# Side-chain substitutions in a minibinder against a bacterial hemolysin

The site on this bacterial hemolysin posed a problem of mixed chemistry. Aliphatic and aromatic side chains, which favor burial, lay among arginines and exposed backbone groups, which need water or a polar partner. A binder had to cover the former without stranding the latter. Every structure and binding effect described here was predicted by computation, and none was measured.

Target sequence: MIRRLKVPLAVGLMALCMFAHEALAQTQPAPQLANPASVRCIEKGGTLRIERRPDGGQYGVCVFVDNYQCEEWALFRGECPAGGLRVTGYITPAARYCAITGGRYTVVAKSGTADEQGSCALPGGKACDADAYYSGTCRR

Starting binder, 64 residues: QSPEARRPEREAVEIYEKHKDGDFDDLLARLRKLLRENHSPNALFPPEITKEDLEATIAFIKSQ

Predicted complex (target, then binder):
Amino acid sequence: MIRRLKVPLAVGLMALCMFAHEALAQTQPAPQLANPASVRCIEKGGTLRIERRPDGGQYGVCVFVDNYQCEEWALFRGECPAGGLRVTGYITPAARYCAITGGRYTVVAKSGTADEQGSCALPGGKACDADAYYSGTCRR
Amino acid sequence: QSPEARRPEREAVEIYEKHKDGDFDDLLARLRKLLRENHSPNALFPPEITKEDLEATIAFIKSQ
């Protein structure tokens, strides 16, 4: 009865581990240059990192020494400083997005918590709710 | 870069030239569709692109 119990459990466990390792190997982006802001980032000694907004929109972040950052077009336009800005204090993704895109971030409520709320004063003078700006429902 | 690697860039210029006098949001939607179809991780046209940024991108592509 039941010659099918000959498969050792250790073989099944090794297969699961190898399957998990293959899932982690997907890090290489396509090799194409996208735009002049990306080229400028690399020319200025930054490393380009692609990020996504909650609406699925992709944007480039130019990363410098000490994790100083600019969004690539804000850097290109001079709305984010050469060499990047310090991001430690922008504790939410929306706060960091506001700052690196050249906006002025102001805390409105729940300061210092994961639910912190803020306003983003954009270049050109328009103000957005920071979460609305990050999600793509308020634009410059 | 090889001519095949630059095909999405050539197509982006063609879309721009055809639609540049029309609705800007429609132009961007067409360009973003091209990027999705070509699986480009370095988007030519980010979410907060201005008309001036797009013109700079097109001029950059043409200069290569």
């Amino acid at each position: 009865m039941i010659r099918r119990l000959k498969v050792p459990l250790a073989v099944g466990l090794m297969a699961l581990c190898m399957f998990a390792h293959e899932a982690l190997a997907q890090t290489q982006p396509a090799p194409q240059l996208a735009n002049p802001a990306s080229v400028r980032c690399i020319e200025k000694g930054g490393t380009l990192r692609i990020e996504r907004r909650p609406d699925g929109g992709q944007y480039g972040v130019c990363v410098f020494v000490d994790n100083y950052q600019c969004e690539e077009w804000a850097l290109f336009r001079g709305e984010c400083p050469a060499g990047g800005l310090r991001v430690t204090g922008y504790i939410t993704p929306a706060a960091r997005y506001c700052a690196i895109t050249g906006g002025r971030y102001t805390v409105v409520a729940k300061s210092g918590t994961a639910d912190e709320q803020g306003s983003c004063a954009l270049p050109g003078g328009k103000a957005c709710d920071a979460d609305a700006y990050y999600s793509g429902t308020c634009r410059r | 870069q090889s001519p095949e690697a630059r095909r999405p860039e050539r197509e982006a210029v063609e879309i721009y030239e055809k639609h540049k006098d029309g609705d800007f949001d429609d132009l961007l939607a067409r360009l973003r569709k091209l990027l999705r179809e070509n699986h480009s991780p370095n988007a030519l046209f980010p979410p907060e692109i201005t008309k001036e940024d797009l013109e700079a991108t097109i001029a950059f592509i043409k200069s290569q």

Each design carried one substitution and was compared with the template, meaning the best design up to that point.

(1) Isoleucine in place of Pro8 was flagged as a large gain in predicted affinity. The proline, in the binder's first helix, had made no lasting contact, whereas isoleucine lay against target Leu33. Binder Glu4 also reached target Pro31, Glu9 hydrogen-bonded to the backbone of target Ala34, and Asp25 paired with target Arg139, although the backbone of Ala43 lost its bond to target Asn35. Hydrophobic contact and a more regular helix may both have contributed. This design became the template.

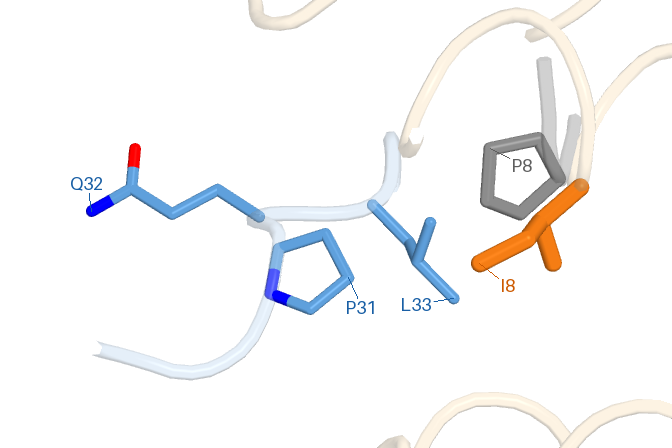
Isoleucine (orange) in place of binder Pro8 (gray), with target Pro31, Gln32 and Leu33 in blue. These views use one predicted model apiece and draw its polar contacts as dashes; some don't hold up in repeat predictions, and the text doesn't count them.

(2) Given histidine in place of Phe60, the binder was expected to bind far worse. From the third helix, phenylalanine had covered target Ala34, Asn35, Pro36 and Val39. Histidine kept only Asn35 and Pro36, and binder Glu9 lost its bond to the target backbone. The smaller, more polar ring probably suited this largely nonpolar patch poorly. Phe60 was retained.

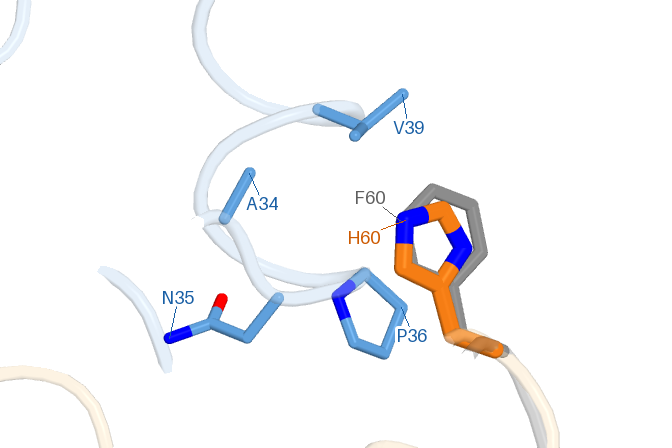
Histidine in place of binder Phe60, with target Ala34, Asn35, Pro36 and Val39.

(3) The predicted effect on affinity of serine in place of His39 was strongly detrimental. This loop histidine had only grazed target Ala30, and serine similarly brushed Ala30 and Pro31. The contacts did not explain the loss, though histidine may have supported the shape of the binder's loop. The template was unchanged.

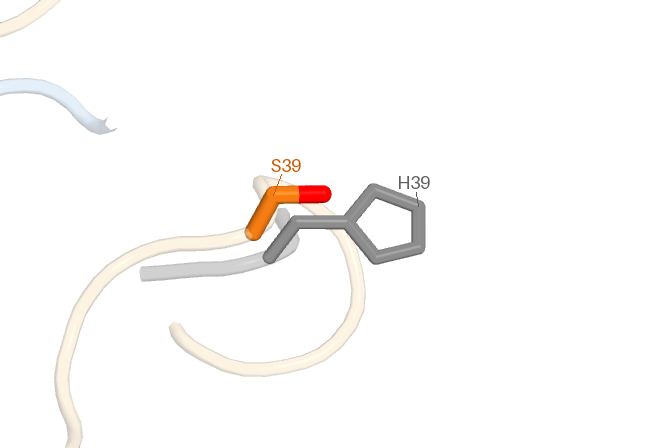
Serine in place of binder His39, with no target residue near enough to be drawn.

(4) Alanine in place of Pro47 registered a large drop in computed affinity. The loop proline had rested against target Arg53 and Gly57. Alanine kept the Arg53 contact and formed a backbone-to-backbone hydrogen bond with target Gln58, but binder Asn42 lost its packing and one hydrogen bond to Gln58, and binder Ala43 left target Ile50. The proline ring plausibly held the surrounding loop in position, and it was kept.

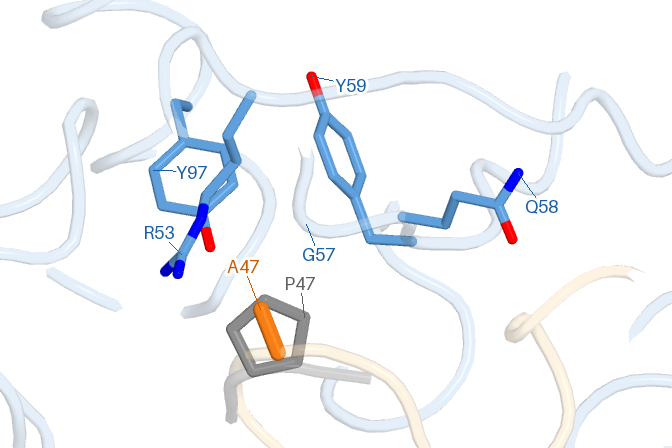
Alanine in place of binder Pro47, with target Arg53, Gly57, Gln58, Tyr59 and Tyr97.

(5) With tryptophan in place of Asp53, the binder was predicted to hold the target far more weakly. The aspartate, in the third helix, had lain against target Trp73 and Arg77 and formed a salt bridge with the arginine. The variant could not be placed reliably, so its contacts were unknown. Loss of the charge pair and added bulk were both plausible causes. Asp53 stayed.

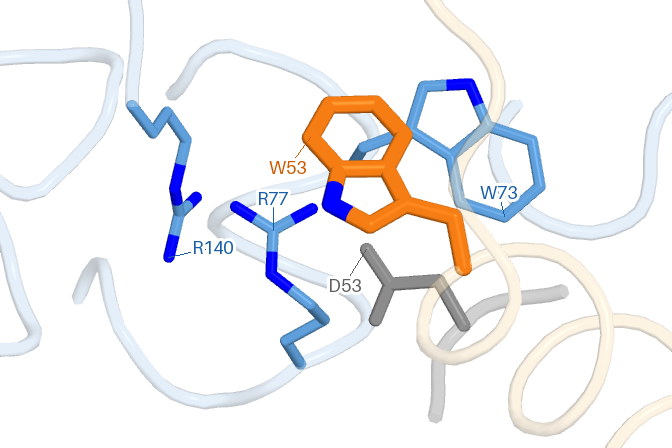
Tryptophan in place of binder Asp53, with target Trp73, Arg77 and Arg140.

(6) The modelled effect of lysine in place of Ala59 was a large loss of affinity. Neither residue engaged the target steadily from this third-helix position. Elsewhere, binder Thr57 lost contact with target Pro36, while binder Glu9 gained contact with target Leu33. These shifts offered no clear explanation, although extra positive charge might have been unfavorable near an arginine-rich site. The substitution was dropped.

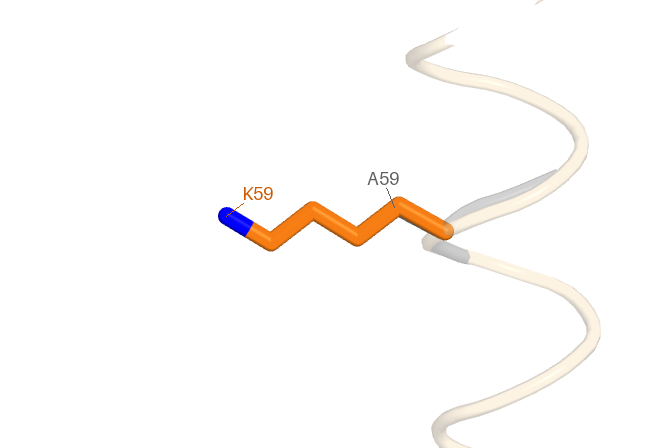
Lysine in place of binder Ala59, with no target residue close enough to show.

(7) Tyrosine in place of Asn42 sent predicted affinity sharply down. The loop asparagine had packed against target Gln58, bonding to it through its own backbone and also bonding to the Gln58 backbone. Tyrosine instead met target Ile50 and Tyr59 and hydrogen-bonded to target Glu72. Meanwhile, binder Ala43 lost target Ile50 and Gln58, and binder Asp25 lost its salt bridge. The large ring seemed to gain its contacts by displacing a neighbor, and it was not adopted.

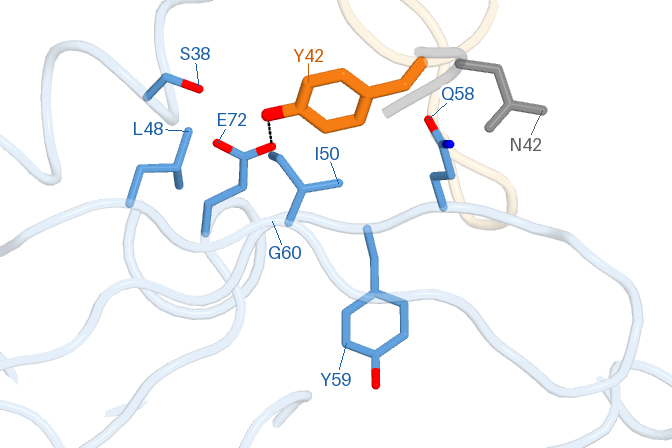
Tyrosine in place of binder Asn42, with target residues including Ile50, Gln58, Tyr59 and Glu72.

(8) Given threonine in place of Asn42, the binder was expected to bind better. Threonine kept only the hydrogen bond from its backbone to target Gln58. Binder Glu48 gained contact with target Thr101, and binder Thr57 parted from target Pro36. Direct contacts at position 42 did not account for the gain, but a compact, β-branched side chain may have steadied the loop without crowding it. This design became the template.

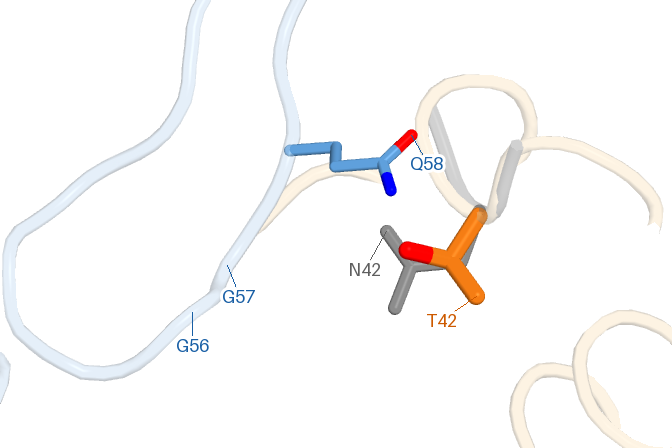
Threonine in place of binder Asn42, with target Gly56, Gly57 and Gln58.

(9) The effect of isoleucine in place of Ala12 on computed affinity was beneficial. Alanine, one helical turn from binder Ile8, had made no persistent contact. Isoleucine lightly touched target Leu33, and Ile8 now also reached target Pro31. The added nonpolar volume probably improved the fit of the first helix against this target loop. Ile12 was carried forward with Ile8 and Thr42.

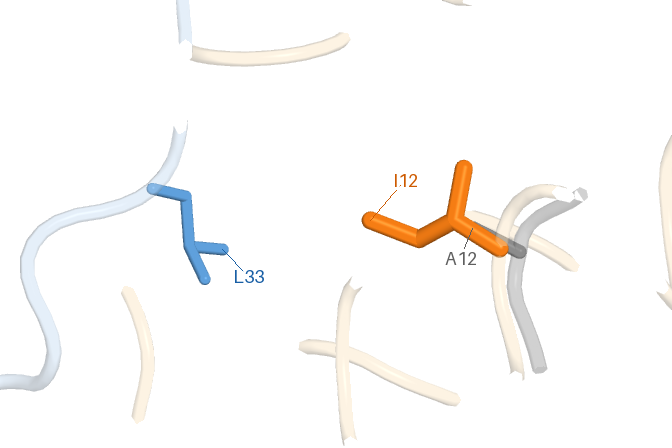
Isoleucine in place of binder Ala12, with target Leu33.

(10) Tyrosine in place of Ile12 was flagged as a steep fall in predicted affinity. Tyrosine pressed more fully on target Leu33 than isoleucine had, and new contacts included binder Leu35 with Leu33 and binder Ser40 with the backbone of target Pro31. However, binder Pro41 left target Ile50, Pro46 left target Tyr59, and Glu48 lost its hydrogen bond to target Tyr97. The bulky ring may have shifted the binder at the expense of its loop. Ile12 remained.

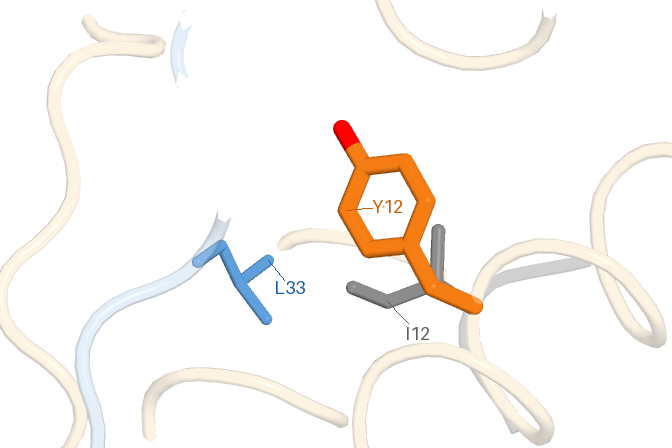
Tyrosine in place of binder Ile12, with target Leu33.

(11) With proline in place of Glu48, the binder was predicted to bind much worse. The loop glutamate had formed a salt bridge with target Arg53, hydrogen-bonded to target Tyr97 and lain against both Tyr97 and Tyr133. Proline gave up all of these and contacted only target Arg140. It presumably lacked the reach and charge for this pocket, and it was not kept.

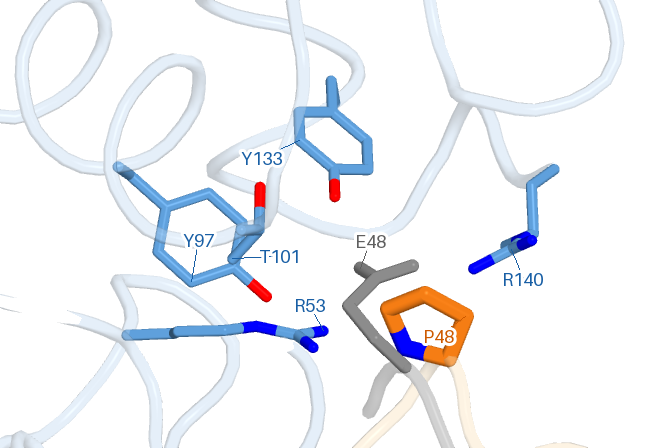
Proline in place of binder Glu48, with target Arg53, Tyr97, Thr101, Tyr133 and Arg140.

(12) Essentially no effect on affinity was expected from asparagine in place of Asp25. The aspartate, in the second helix, had formed a salt bridge with target Arg139, whereas the neutral amide found no steady partner. Binder Glu48 also lost its packing against target Tyr97. The bridge apparently contributed little, as is common for charge pairs exposed to water. The template kept Asp25.

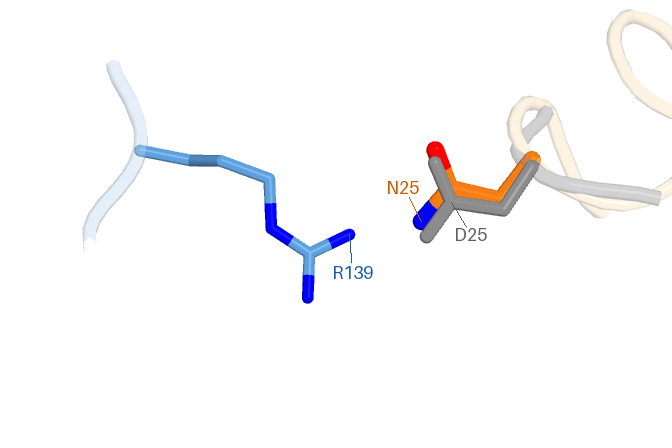
Asparagine in place of binder Asp25, with target Arg139.

(13) Isoleucine in place of Glu48 registered a large decrease in modelled affinity. Like proline, it exchanged the contacts with target Arg53, Tyr97 and Tyr133 for packing against Arg140. Binder Asp25, Pro41 and Thr42 also lost their respective interactions with target Arg139, Ile50 and Gln58. Similar results from two different nonpolar residues pointed to the missing carboxylate more than to a backbone effect peculiar to proline. Glu48 was retained.

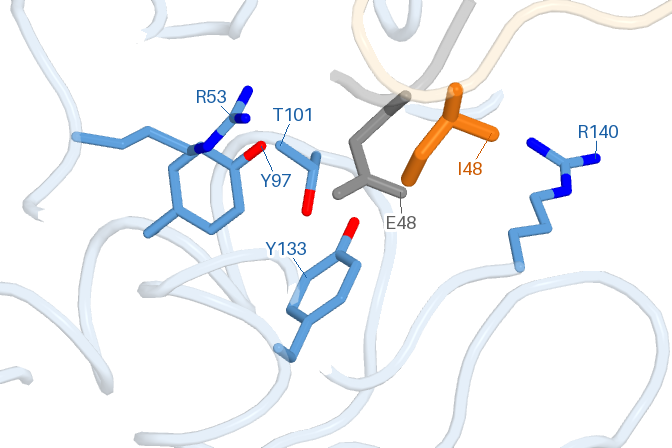
Isoleucine in place of binder Glu48, with target Arg53, Tyr97, Thr101, Tyr133 and Arg140.

(14) Given leucine in place of Asp53, the binder was expected to bind far more weakly. No dependable arrangement of the complex emerged to compare with aspartate's contacts at target Trp73 and Arg77. Leucine is much nearer to aspartate in size than tryptophan is, so lost charge appeared a likelier explanation than bulk alone. The template was unchanged.

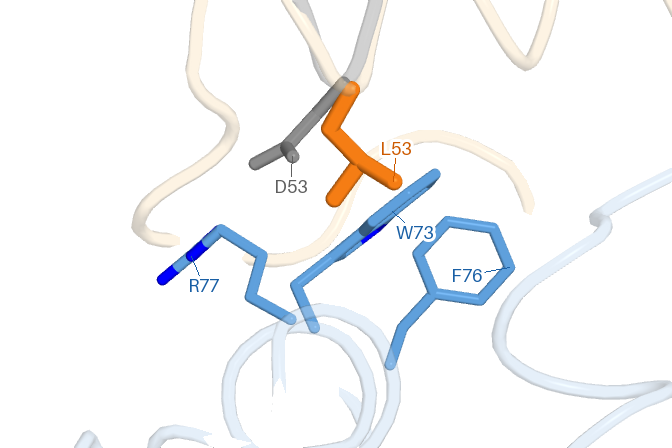
Leucine in place of binder Asp53, laid onto the template's pose, with target Trp73, Phe76 and Arg77.

(15) The predicted effect on affinity of arginine in place of Lys51 was negligible. Neither side chain made sustained contact with the target from this third-helix position. The exchange preserved a long, positively charged residue and probably left the interface undisturbed. Lys51 stayed in the template.

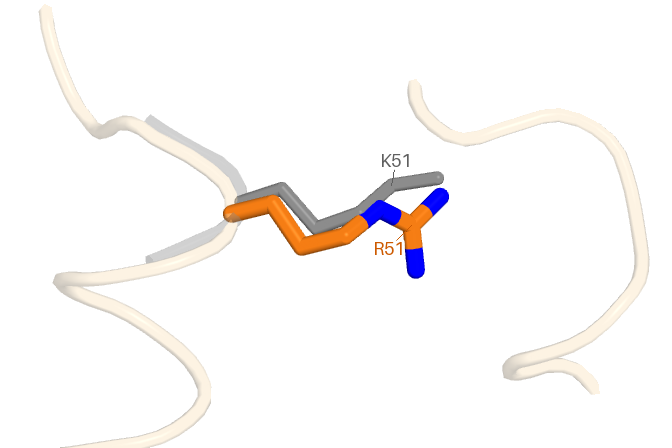
Arginine in place of binder Lys51, with no target residue near enough to be drawn.

(16) Phenylalanine in place of Asp53 moved computed affinity far down. Again the variant could not be positioned with confidence. An aromatic ring might in principle pack against target Trp73 or Arg77, but it could not reproduce aspartate's salt bridge, a limitation shared with tryptophan and leucine that probably underlay all three results. Asp53 was kept.

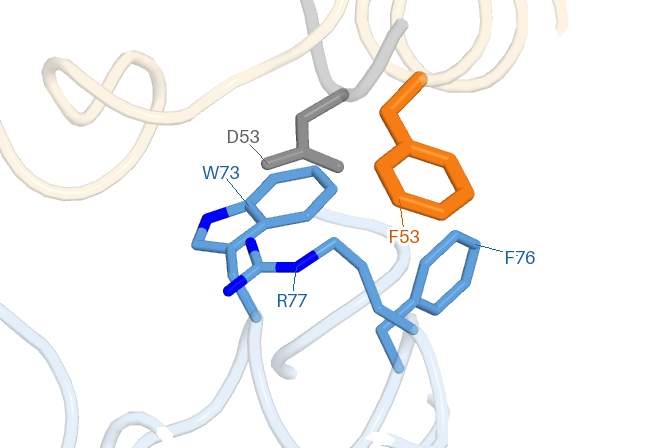
Phenylalanine in place of binder Asp53, with target Trp73, Phe76 and Arg77.

(17) With alanine in place of Pro41, the binder was predicted to bind much less well. The loop proline had sat against target Ile50, while alanine merely skimmed target Gln32. Binder Ala43 also lost target Tyr59, Glu48 lost its hydrogen bond to target Tyr97, and Asp25 separated from target Arg139. As at position 47, the spread of the losses suggested that proline organized the loop. The substitution was not adopted.

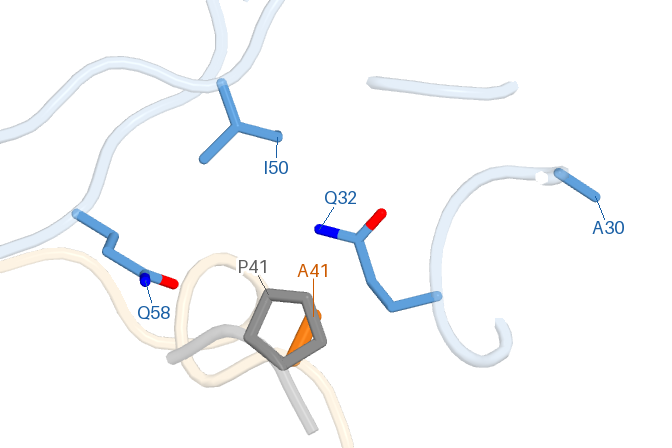
Alanine in place of binder Pro41, with target Ala30, Gln32, Ile50 and Gln58.

The best design overall was design 9, which combined isoleucine in place of Pro8, isoleucine in place of Ala12 and threonine in place of Asn42. It was predicted to bind far better than the starting binder, and its interface was modelled with confidence.

Final sequence: QSPEARRIEREIVEIYEKHKDGDFDDLLARLRKLLRENHSPTALFPPEITKEDLEATIAFIKSQ

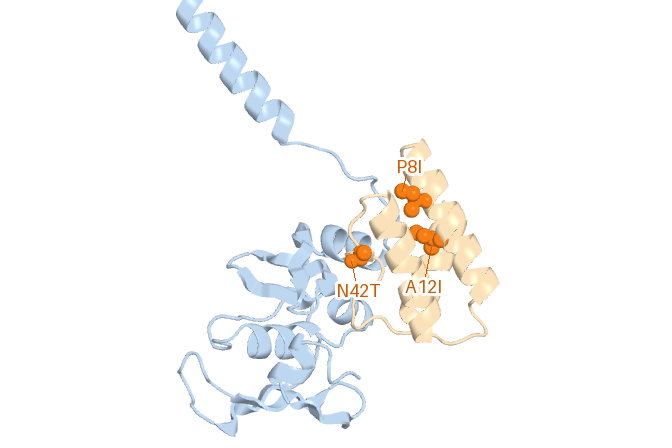
The final complex, with the target in pale blue, the binder in pale orange and the substituted side chains Ile8, Ile12 and Thr42 as orange spheres.

Overall, the predictions favored nonpolar cover for the target stretch from Pro31 to Val39. Binder Ile8 and Ile12 supplied this around target Leu33, and binder Phe60 spanned target Ala34, Asn35, Pro36 and Val39. They also favored two acidic anchors: binder Glu48, set among target Arg53, Tyr97 and Tyr133, and binder Asp53, beside target Trp73 and Arg77. Both charge pairs were flanked by aromatic rings. In contrast, the bridge from binder Asp25 to target Arg139 appeared dispensable.

Along the target strands bearing Ile50, Arg53 and Gly57 to Tyr59, the preferred binder loop had prolines at positions 41 and 47 and a compact threonine at 42, whose backbone bonded to target Gln58. Binder Ala43, Leu44 and Pro46 also lay in the interface but were not varied.

The predictions argued against proline at binder position 8, tyrosine at 12 or 42, histidine at 60, nonpolar replacements for either acidic anchor, and alanine at 41 or 47. They also favored leaving His39 and Ala59 alone, although neither had much direct contact. Larger side chains were favored where they added nonpolar contact while leaving the binder's loop and acidic anchors seated on the target.